The target is an IDEAL domain-containing protein from Bacillaceae, possibly just one domain of it: MIQHFIAKETFTHQIECFCPGNIHSTTLTINKMDILEVREQSFTFHNGWFVQAIINNHGCFYIALEDLDQYFYQGRLITTIDLELNLNYLQLQIDKALEKRDEELFLKSTKQLKESNALKMQIEHFINNEVGNYYSQ

The starting binder is a nanobody of 119 residues: QLQLVESGGGLVQPGGSLRLSCEASGFTFGGRAMYWYRQAPGKQRELVAFILIESLTFYADSVKGRFTISRDNAKNTVYLQMNSLRPEDTAIYYCAKIIFDDGINTEYWGKGTPVTVSS

The predicted pose of the binder on its target:
Amino acid sequence: MIQHFIAKETFTHQIECFCPGNIHSTTLTINKMDILEVREQSFTFHNGWFVQAIINNHGCFYIALEDLDQYFYQGRLITTIDLELNLNYLQLQIDKALEKRDEELFLKSTKQLKESNALKMQIEHFINNEVGNYYSQ
Amino acid sequence: QLQLVESGGGLVQPGGSLRLSCEASGFTFGGRAMYWYRQAPGKQRELVAFILIESLTFYADSVKGRFTISRDNAKNTVYLQMNSLRPEDTAIYYCAKIIFDDGINTEYWGKGTPVTVSS
Repeated sequence: MIQHFIAKETFTHQIECFCPGNIHSTTLTINKMDILEVREQSFTFHNGWFVQAIINNHGCFYIALEDLDQYFYQGRLITTIDLELNLNYLQLQIDKALEKRDEELFLKSTKQLKESNALKMQIEHFINNEVGNYYSQ
Repeated sequence: QLQLVESGGGLVQPGGSLRLSCEASGFTFGGRAMYWYRQAPGKQRELVAFILIESLTFYADSVKGRFTISRDNAKNTVYLQMNSLRPEDTAIYYCAKIIFDDGINTEYWGKGTPVTVSS
């Protein structure tokens, strides 16, 4: 099982070294529009469960499930399904704004639609390129 | 205020199946992480399964292929389908929510639902 997320904003993540006292831990910057691929490989360490993650097909690291949950809750990581639902909602808001001649709602909703569509196009393009690269090997 | 209530445990023969439910009140799951743990007599509590969103699932090696975690956000409920049960699956099963806030973990646990697998 493989799950993709896209970063909605730039943020930092502390990478576990799994060493005594975590003295070799490093900081990873996850940039807006970065694609995070979560794979099935996992292990436990102390009180945490960690899963394999890959950023933009380059960096591989392990991330705690608790951190992944927190980033999702904070809206920093989102999925294609979330983007689909949000685009549908925003289209309804635009239709409502046009019906009621609500300029503020229209401008806000169209801006958000453009931003969400850019995220969706990026993650979908990434996934399609992965499939294409697999078959072209 | 947050409460987790497990149900569906019981006595079952080896090879049998049970479906556990965990219903939350005082908060909405909203795709947030939910956990199933178990604790056998005389043993430490162990993580069994994890779900984040509807599709990102992980299982302990001892239950892979036999147990399935799922959720119904409309019912604010998480499920554990347990198939091909073995005597070593005998334990009290707990639903849990762990919230990490400002460097502090807050853990919410249900009271547990007992599962006994015996001939």

Residues are numbered sequentially along each chain, without an antibody numbering scheme. All structures and effects on binding here are computed, not measured.

The site centres on a target helix that carries acidic Glu66 and Asp69 among hydrophobic Leu65, Leu68, Phe72 and Tyr73. Neighbouring strands add Gln3, Phe5, Trp49 and Val51. The binder's CDR1 and CDR3 loops meet the acids, while CDR2 covers much of the hydrophobic surface. Each variant is made from the running best, initially the starting design.

Binder Arg32, in CDR1, forms a salt bridge with target Asp69 and rests against Tyr73. Is the prediction a gain, a loss or no change from R32Y?

Result: A loss. The variant cannot be placed reliably on the target, plausibly because tyrosine has no charge to pair with the aspartate.

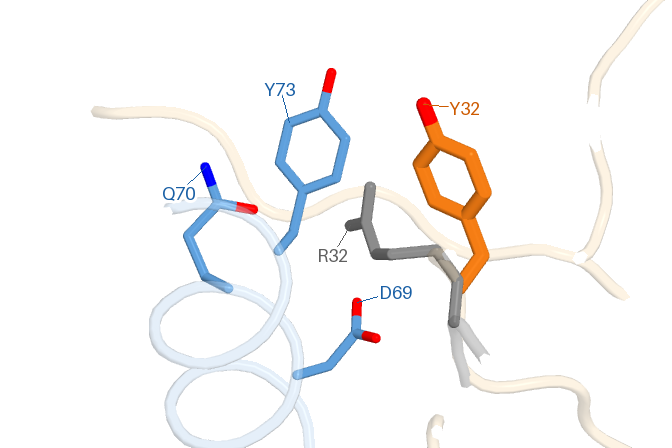
R32Y laid onto the earlier pose, with the old side chain gray, the new one orange, and target Asp69, Gln70 and Tyr73 blue. Throughout, dashed lines are the polar contacts of just the one model drawn; the description keeps to bonds found in a majority of the models.

Binder Ser55, in CDR2, hydrogen-bonds to target Gln3. In the model, does S55Y tighten or loosen the complex?

Result: It loosens the complex, and no dependable pose emerges. A large ring may fit poorly where the small serine sat.

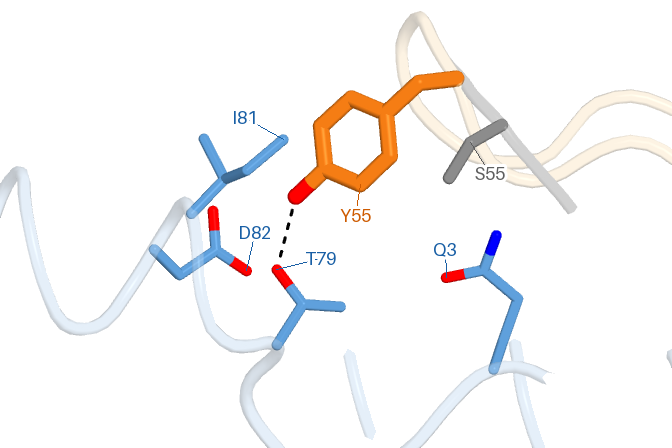
S55Y with target Gln3, Thr79, Ile81 and Asp82.

Binder Ile53, in CDR2, lies against target Gln3 and Phe72. Does the I53V variant retain less predicted affinity than the running best?

Result: Yes, it retains less. Its contacts are uncertain, but valine is one carbon smaller and may fall short of this surface.

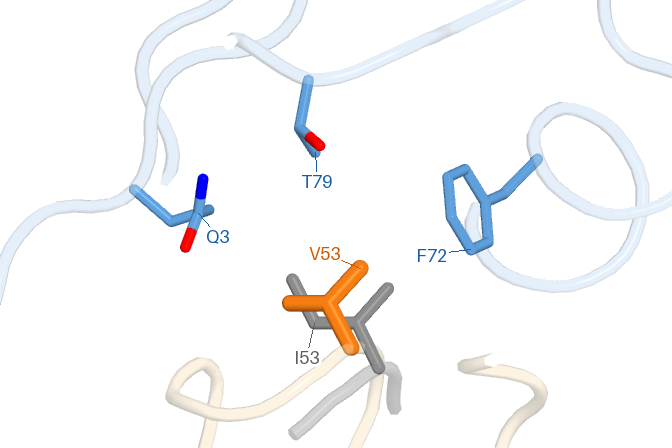
I53V with target Gln3, Phe72 and Thr79.

In CDR2, binder Leu52 contacts target Leu68 and Asp69, while binder Ser55 bonds to target Gln3. Gain, loss or no change from L52G with S55E?

Result: A predicted loss, with no settled pose. Glycine removes a hydrophobic side chain and glutamate brings negative charge to an acidic site, so either edit could be responsible.

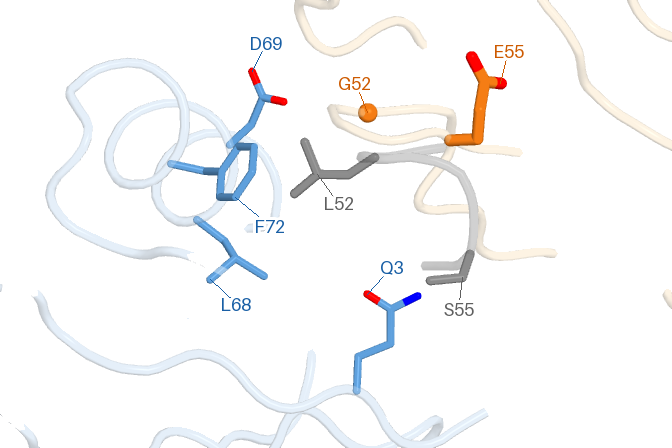
L52G and S55E with target Gln3, Leu68, Asp69 and Phe72.

Binder Gly31, in CDR1, only grazes target Phe72. Does G31A tighten or loosen the modelled complex?

Result: It loosens the complex and leaves the binder's position uncertain. So faint a contact does not explain this, though the loop may need glycine's backbone freedom.

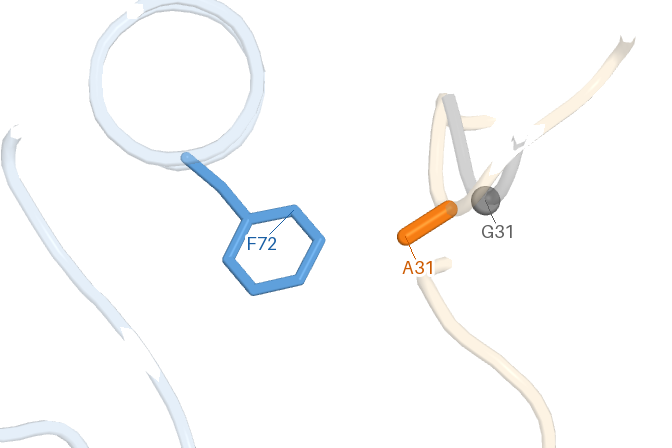
G31A with target Phe72.

Binder Phe50, in CDR2, sits against target Leu65. Is the F50Q variant expected to retain less affinity than the running best?

Result: Yes, it retains less, and the starting design remains the running best. No reliable pose is found, and a polar amide is probably a poor substitute for a ring against leucine.

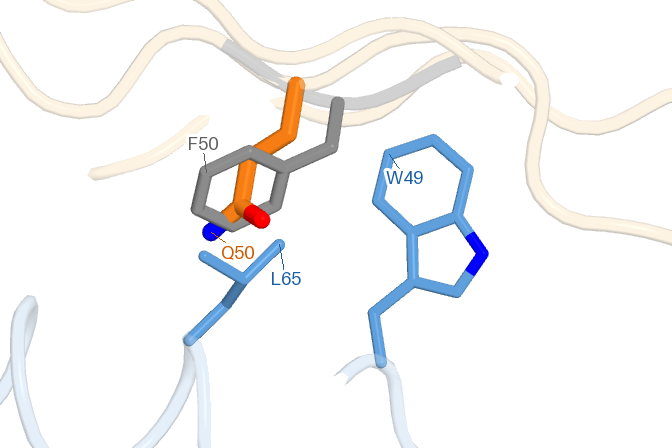
F50Q with target Trp49 and Leu65.

Binder Phe58, in CDR2, spreads across target Glu40, Ser42, Trp49, Val51 and Leu65. Gain, loss or no change from F58G?

Result: A predicted gain, and F58G is carried forward. Gly58 only brushes target Ser42 and Trp49, but packing appears elsewhere: binder Arg32 with target Asp69, binder Ala33 with target Leu65, and binder Tyr35 with target Trp49. The bulky ring may have kept CDR1 from settling, which suggests that a residue can touch a broad surface and still hinder the overall fit.

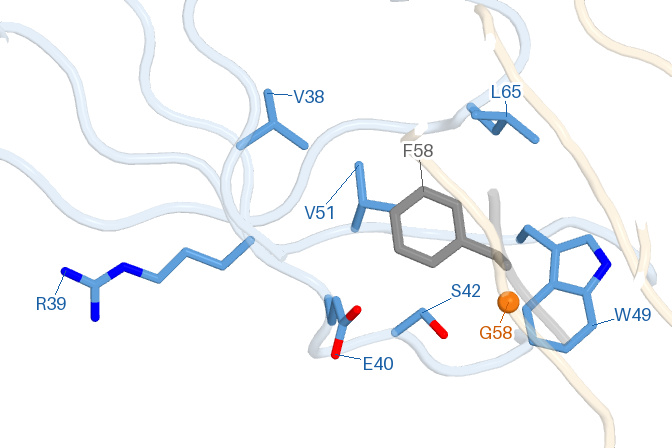
F58G with target Glu40, Ser42, Trp49, Val51 and Leu65.

In the new running best, binder Arg32 pairs with target Asp69, leans on Tyr73 and also hydrogen-bonds to Gln70. In this setting, does R32Y tighten or loosen the modelled complex?

Result: It loosens the complex greatly, and the pose is again unreliable. The improved fit apparently cannot make up for the missing arginine.

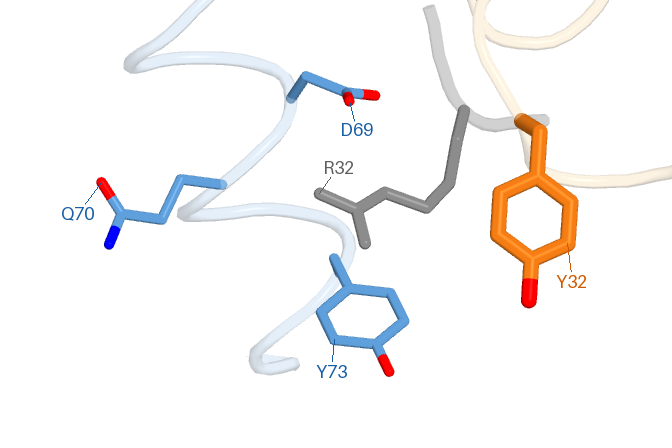
R32Y with target Asp69, Gln70 and Tyr73.

Binder Arg32 engages target Asp69, Gln70 and Tyr73, while binder Asp101, in CDR3, just reaches target Gln70. Does the variant with R32F and D101N retain less predicted affinity than the running best?

Result: Yes, far less, with no trustworthy pose. Losing the salt bridge is a likely cause, as with tyrosine, but the effect of D101N cannot be separated.

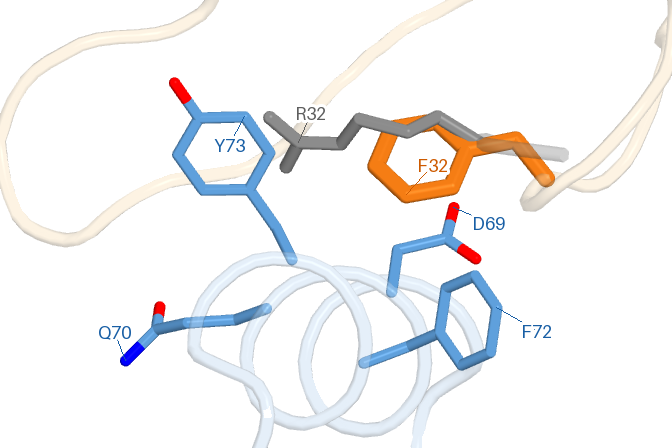
R32F with target Asp69, Gln70, Phe72 and Tyr73.

Binder Ala33, in CDR1, nestles against target Leu65 and Asp69, and its backbone hydrogen-bonds to that aspartate. Gain, loss or no change from A33N?

Result: A large predicted loss, and the binder cannot be placed with confidence. With the backbone so close to the helix, there is probably room for little more than a methyl group.

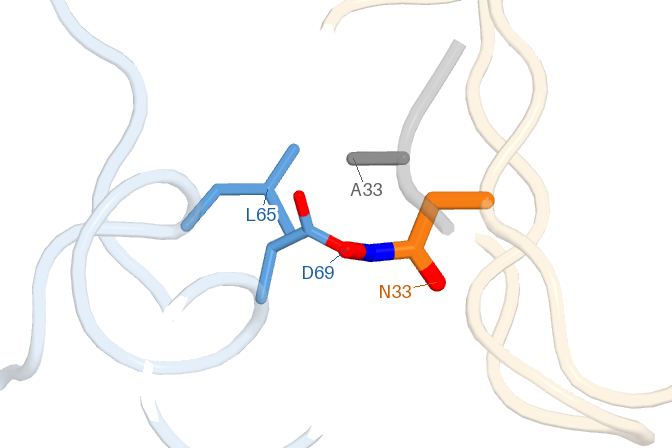
A33N with target Leu65 and Asp69.

Binder Phe50 now touches target Trp49 and Val51 as well as Leu65. In the model, does F50Y tighten or loosen the complex?

Result: It tightens the complex, and F50Y joins F58G in the running best. Tyr50 lies against the same residues, so the contacts do not explain the gain. Tyrosine keeps the ring that glutamine lacked, and its hydroxyl may suit the polar edge of the patch.

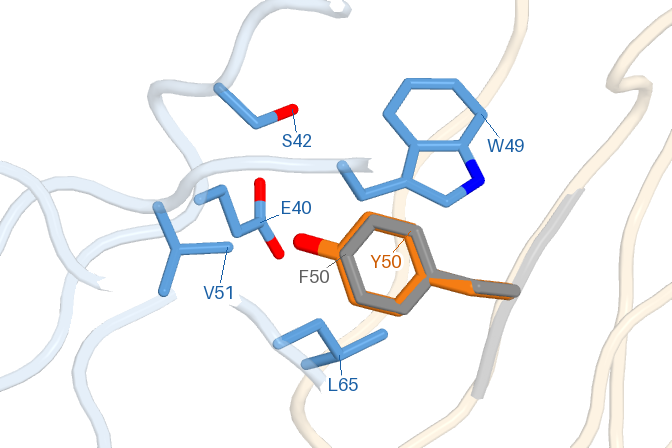
F50Y with target Glu40, Ser42, Trp49, Val51 and Leu65.

Binder Tyr50 covers target Trp49, Val51 and Leu65, and binder Thr57, also in CDR2, skims target Glu40. Does the variant with Y50R and T57I retain less predicted affinity than the running best?

Result: Yes, far less, and its contacts are uncertain. Replacing a ring with a charge on a hydrophobic patch is probably costly, in keeping with F50Q, although T57I may contribute.

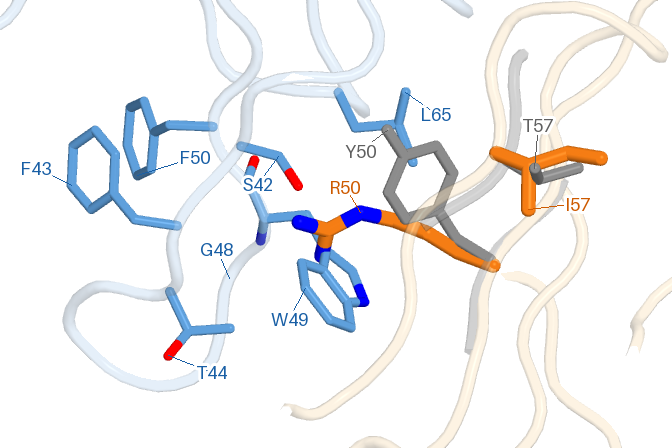
Y50R and T57I laid onto the earlier pose, with target residues including Ser42, Thr44, Trp49 and Leu65.

Binder Tyr35, in CDR1, rests on target Trp49 and Leu65 and hydrogen-bonds to Glu66. Binder Ser55 touches target Met1 and bonds to Gln3. Gain, loss or no change from Y35R with S55P?

Result: A large predicted loss, with no dependable pose. Arginine may fail to replace the ring's packing despite the nearby acid, or proline may distort CDR2. This variant cannot distinguish the two.

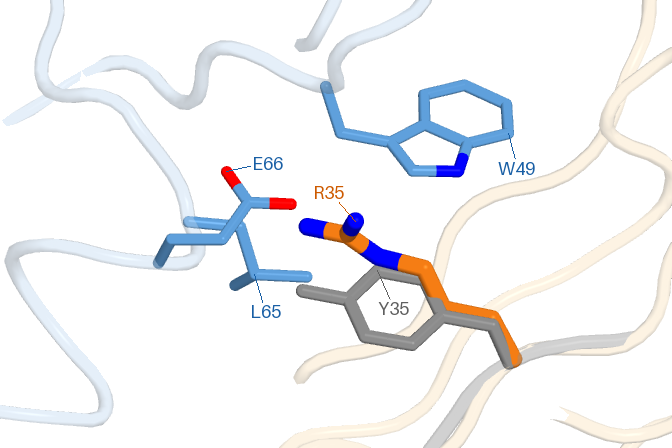
Y35R laid onto the earlier pose, with target Trp49, Leu65 and Glu66.

Binder Arg32 combines packing against target Tyr73 with polar bonds to Asp69 and Gln70. Does R32L tighten or loosen the computed complex?

Result: It loosens the complex greatly. Leu32 lies against target Phe72 instead, and binder Ala33 loses both its packing and its backbone bond to target Asp69. New contacts, from binder Leu56 to target Glu40 and from binder Ile99 to target Tyr73, do not compensate. Arginine thus appears to help hold its neighbour against the helix.

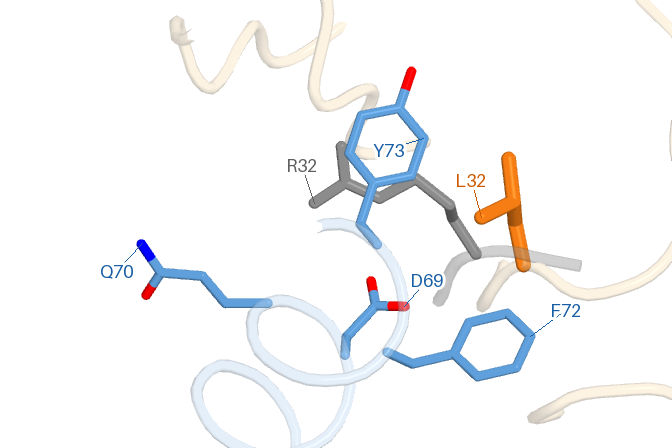
R32L with target Asp69, Gln70, Phe72 and Tyr73.

Binder Ala33 contacts target Leu65 and Asp69, with a backbone bond to the latter. Does the A33Y variant retain less predicted affinity than the running best?

Result: Yes, far less, and no reliable pose emerges. Asparagine and tyrosine differ in chemistry but are both larger than alanine, which points to crowding.

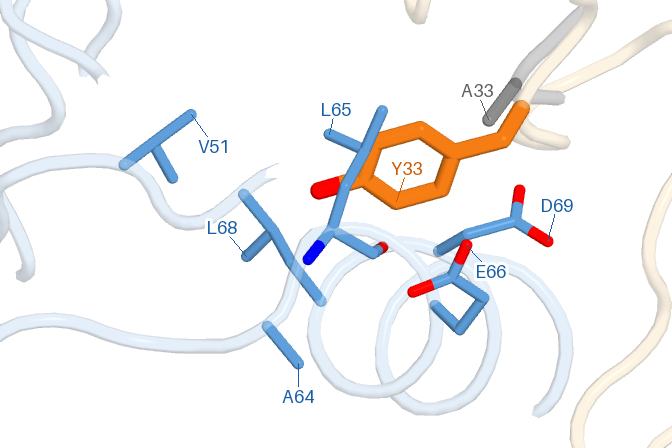
A33Y laid onto the earlier pose, with target Val51, Ala64, Leu65, Glu66, Leu68 and Asp69.

Binder Arg32 is the positive partner of target Asp69 and also meets Gln70 and Tyr73. Gain, loss or no change from R32K, which keeps the charge?

Result: A large predicted loss, with the pose uncertain. Charge alone seems insufficient. Arginine's flat guanidinium group can donate hydrogen bonds in several directions while lying against a ring, which lysine's compact amine is less able to do.

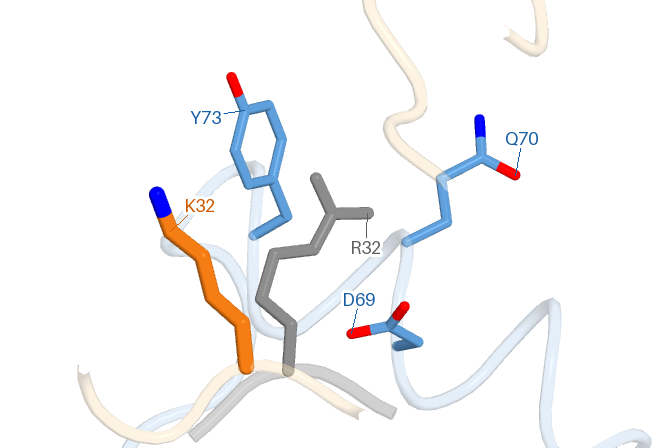
R32K with target Asp69, Gln70 and Tyr73.

Binder Ile53 now contacts target Gln3, Phe5 and Phe72. Binder Phe100, in CDR3, only lightly meets target Glu66, Asp67 and Gln70. In the model, does I53L with F100R tighten or loosen the complex?

Result: It tightens the complex, and both edits are kept. Leu53 preserves the old contacts and adds target Thr79, while Arg100 lies along target Glu66 and Asp67 and forms a salt bridge with Asp67. Meanwhile, binder Leu52 leaves target Asp69, and binder Ser55 loses its contact with target Met1 and its bond to Gln3. The new charge pair, the wider packing or both may outweigh these losses, but neither edit is tested alone.

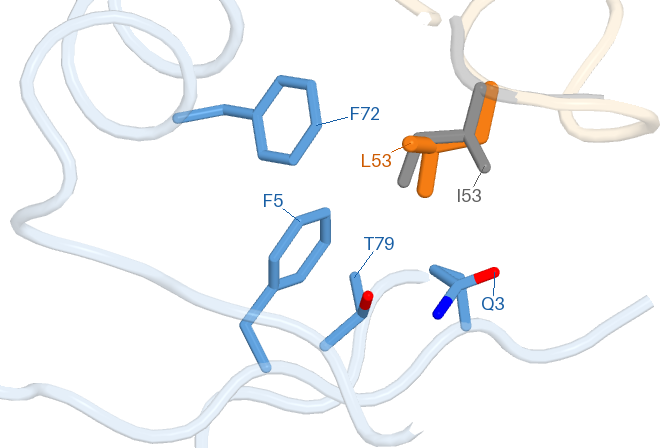
I53L with target Gln3, Phe5, Phe72 and Thr79.

The best design overall carries F50Y, I53L, F58G and F100R. It has a confidently modelled interface and is predicted to bind far better than the start: QLQLVESGGGLVQPGGSLRLSCEASGFTFGGRAMYWYRQAPGKQRELVAYILLESLTGYADSVKGRFTISRDNAKNTVYLQMNSLRPEDTAIYYCAKIIRDDGINTEYWGKGTPVTVSS

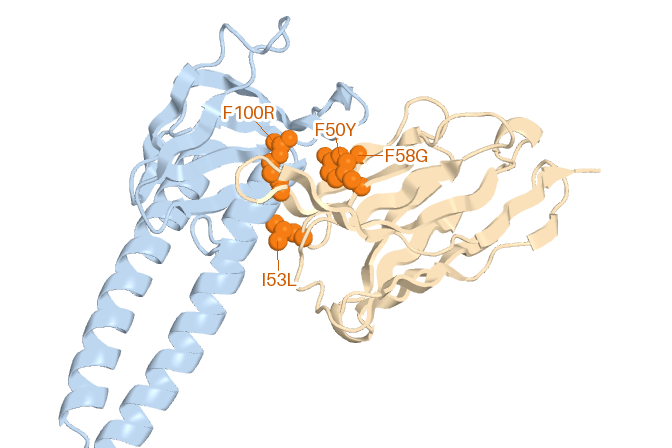
The final complex, with the target pale blue, the binder pale orange and the side chains that differ from the start as orange spheres.

Against the target's acidic helix, the predictions favor well-placed positive charges and hydrogen-bond donors. Binder position 32 calls for arginine, since tyrosine, leucine and even lysine fare worse, and positions 31 and 33 do best as small glycine and alanine. Binder Lys97 also pairs with target Asp69, binder Tyr35 bonds to target Glu66, and binder Arg100 pairs with target Asp67, though no variant isolates their contributions.

On the hydrophobic surface, the predictions favor an aromatic ring at binder position 50, preferably tyrosine, over target Trp49, Val51 and Leu65, with glycine rather than phenylalanine at binder position 58. Binder leucines 47, 52, 53 and 56 extend the packing, and position 53 appears to need more reach than valine offers. The predictions argue against adding bulk at binder positions 31, 33, 55 or 58, replacing the ring at 50 with a flexible polar chain, and giving up Arg32.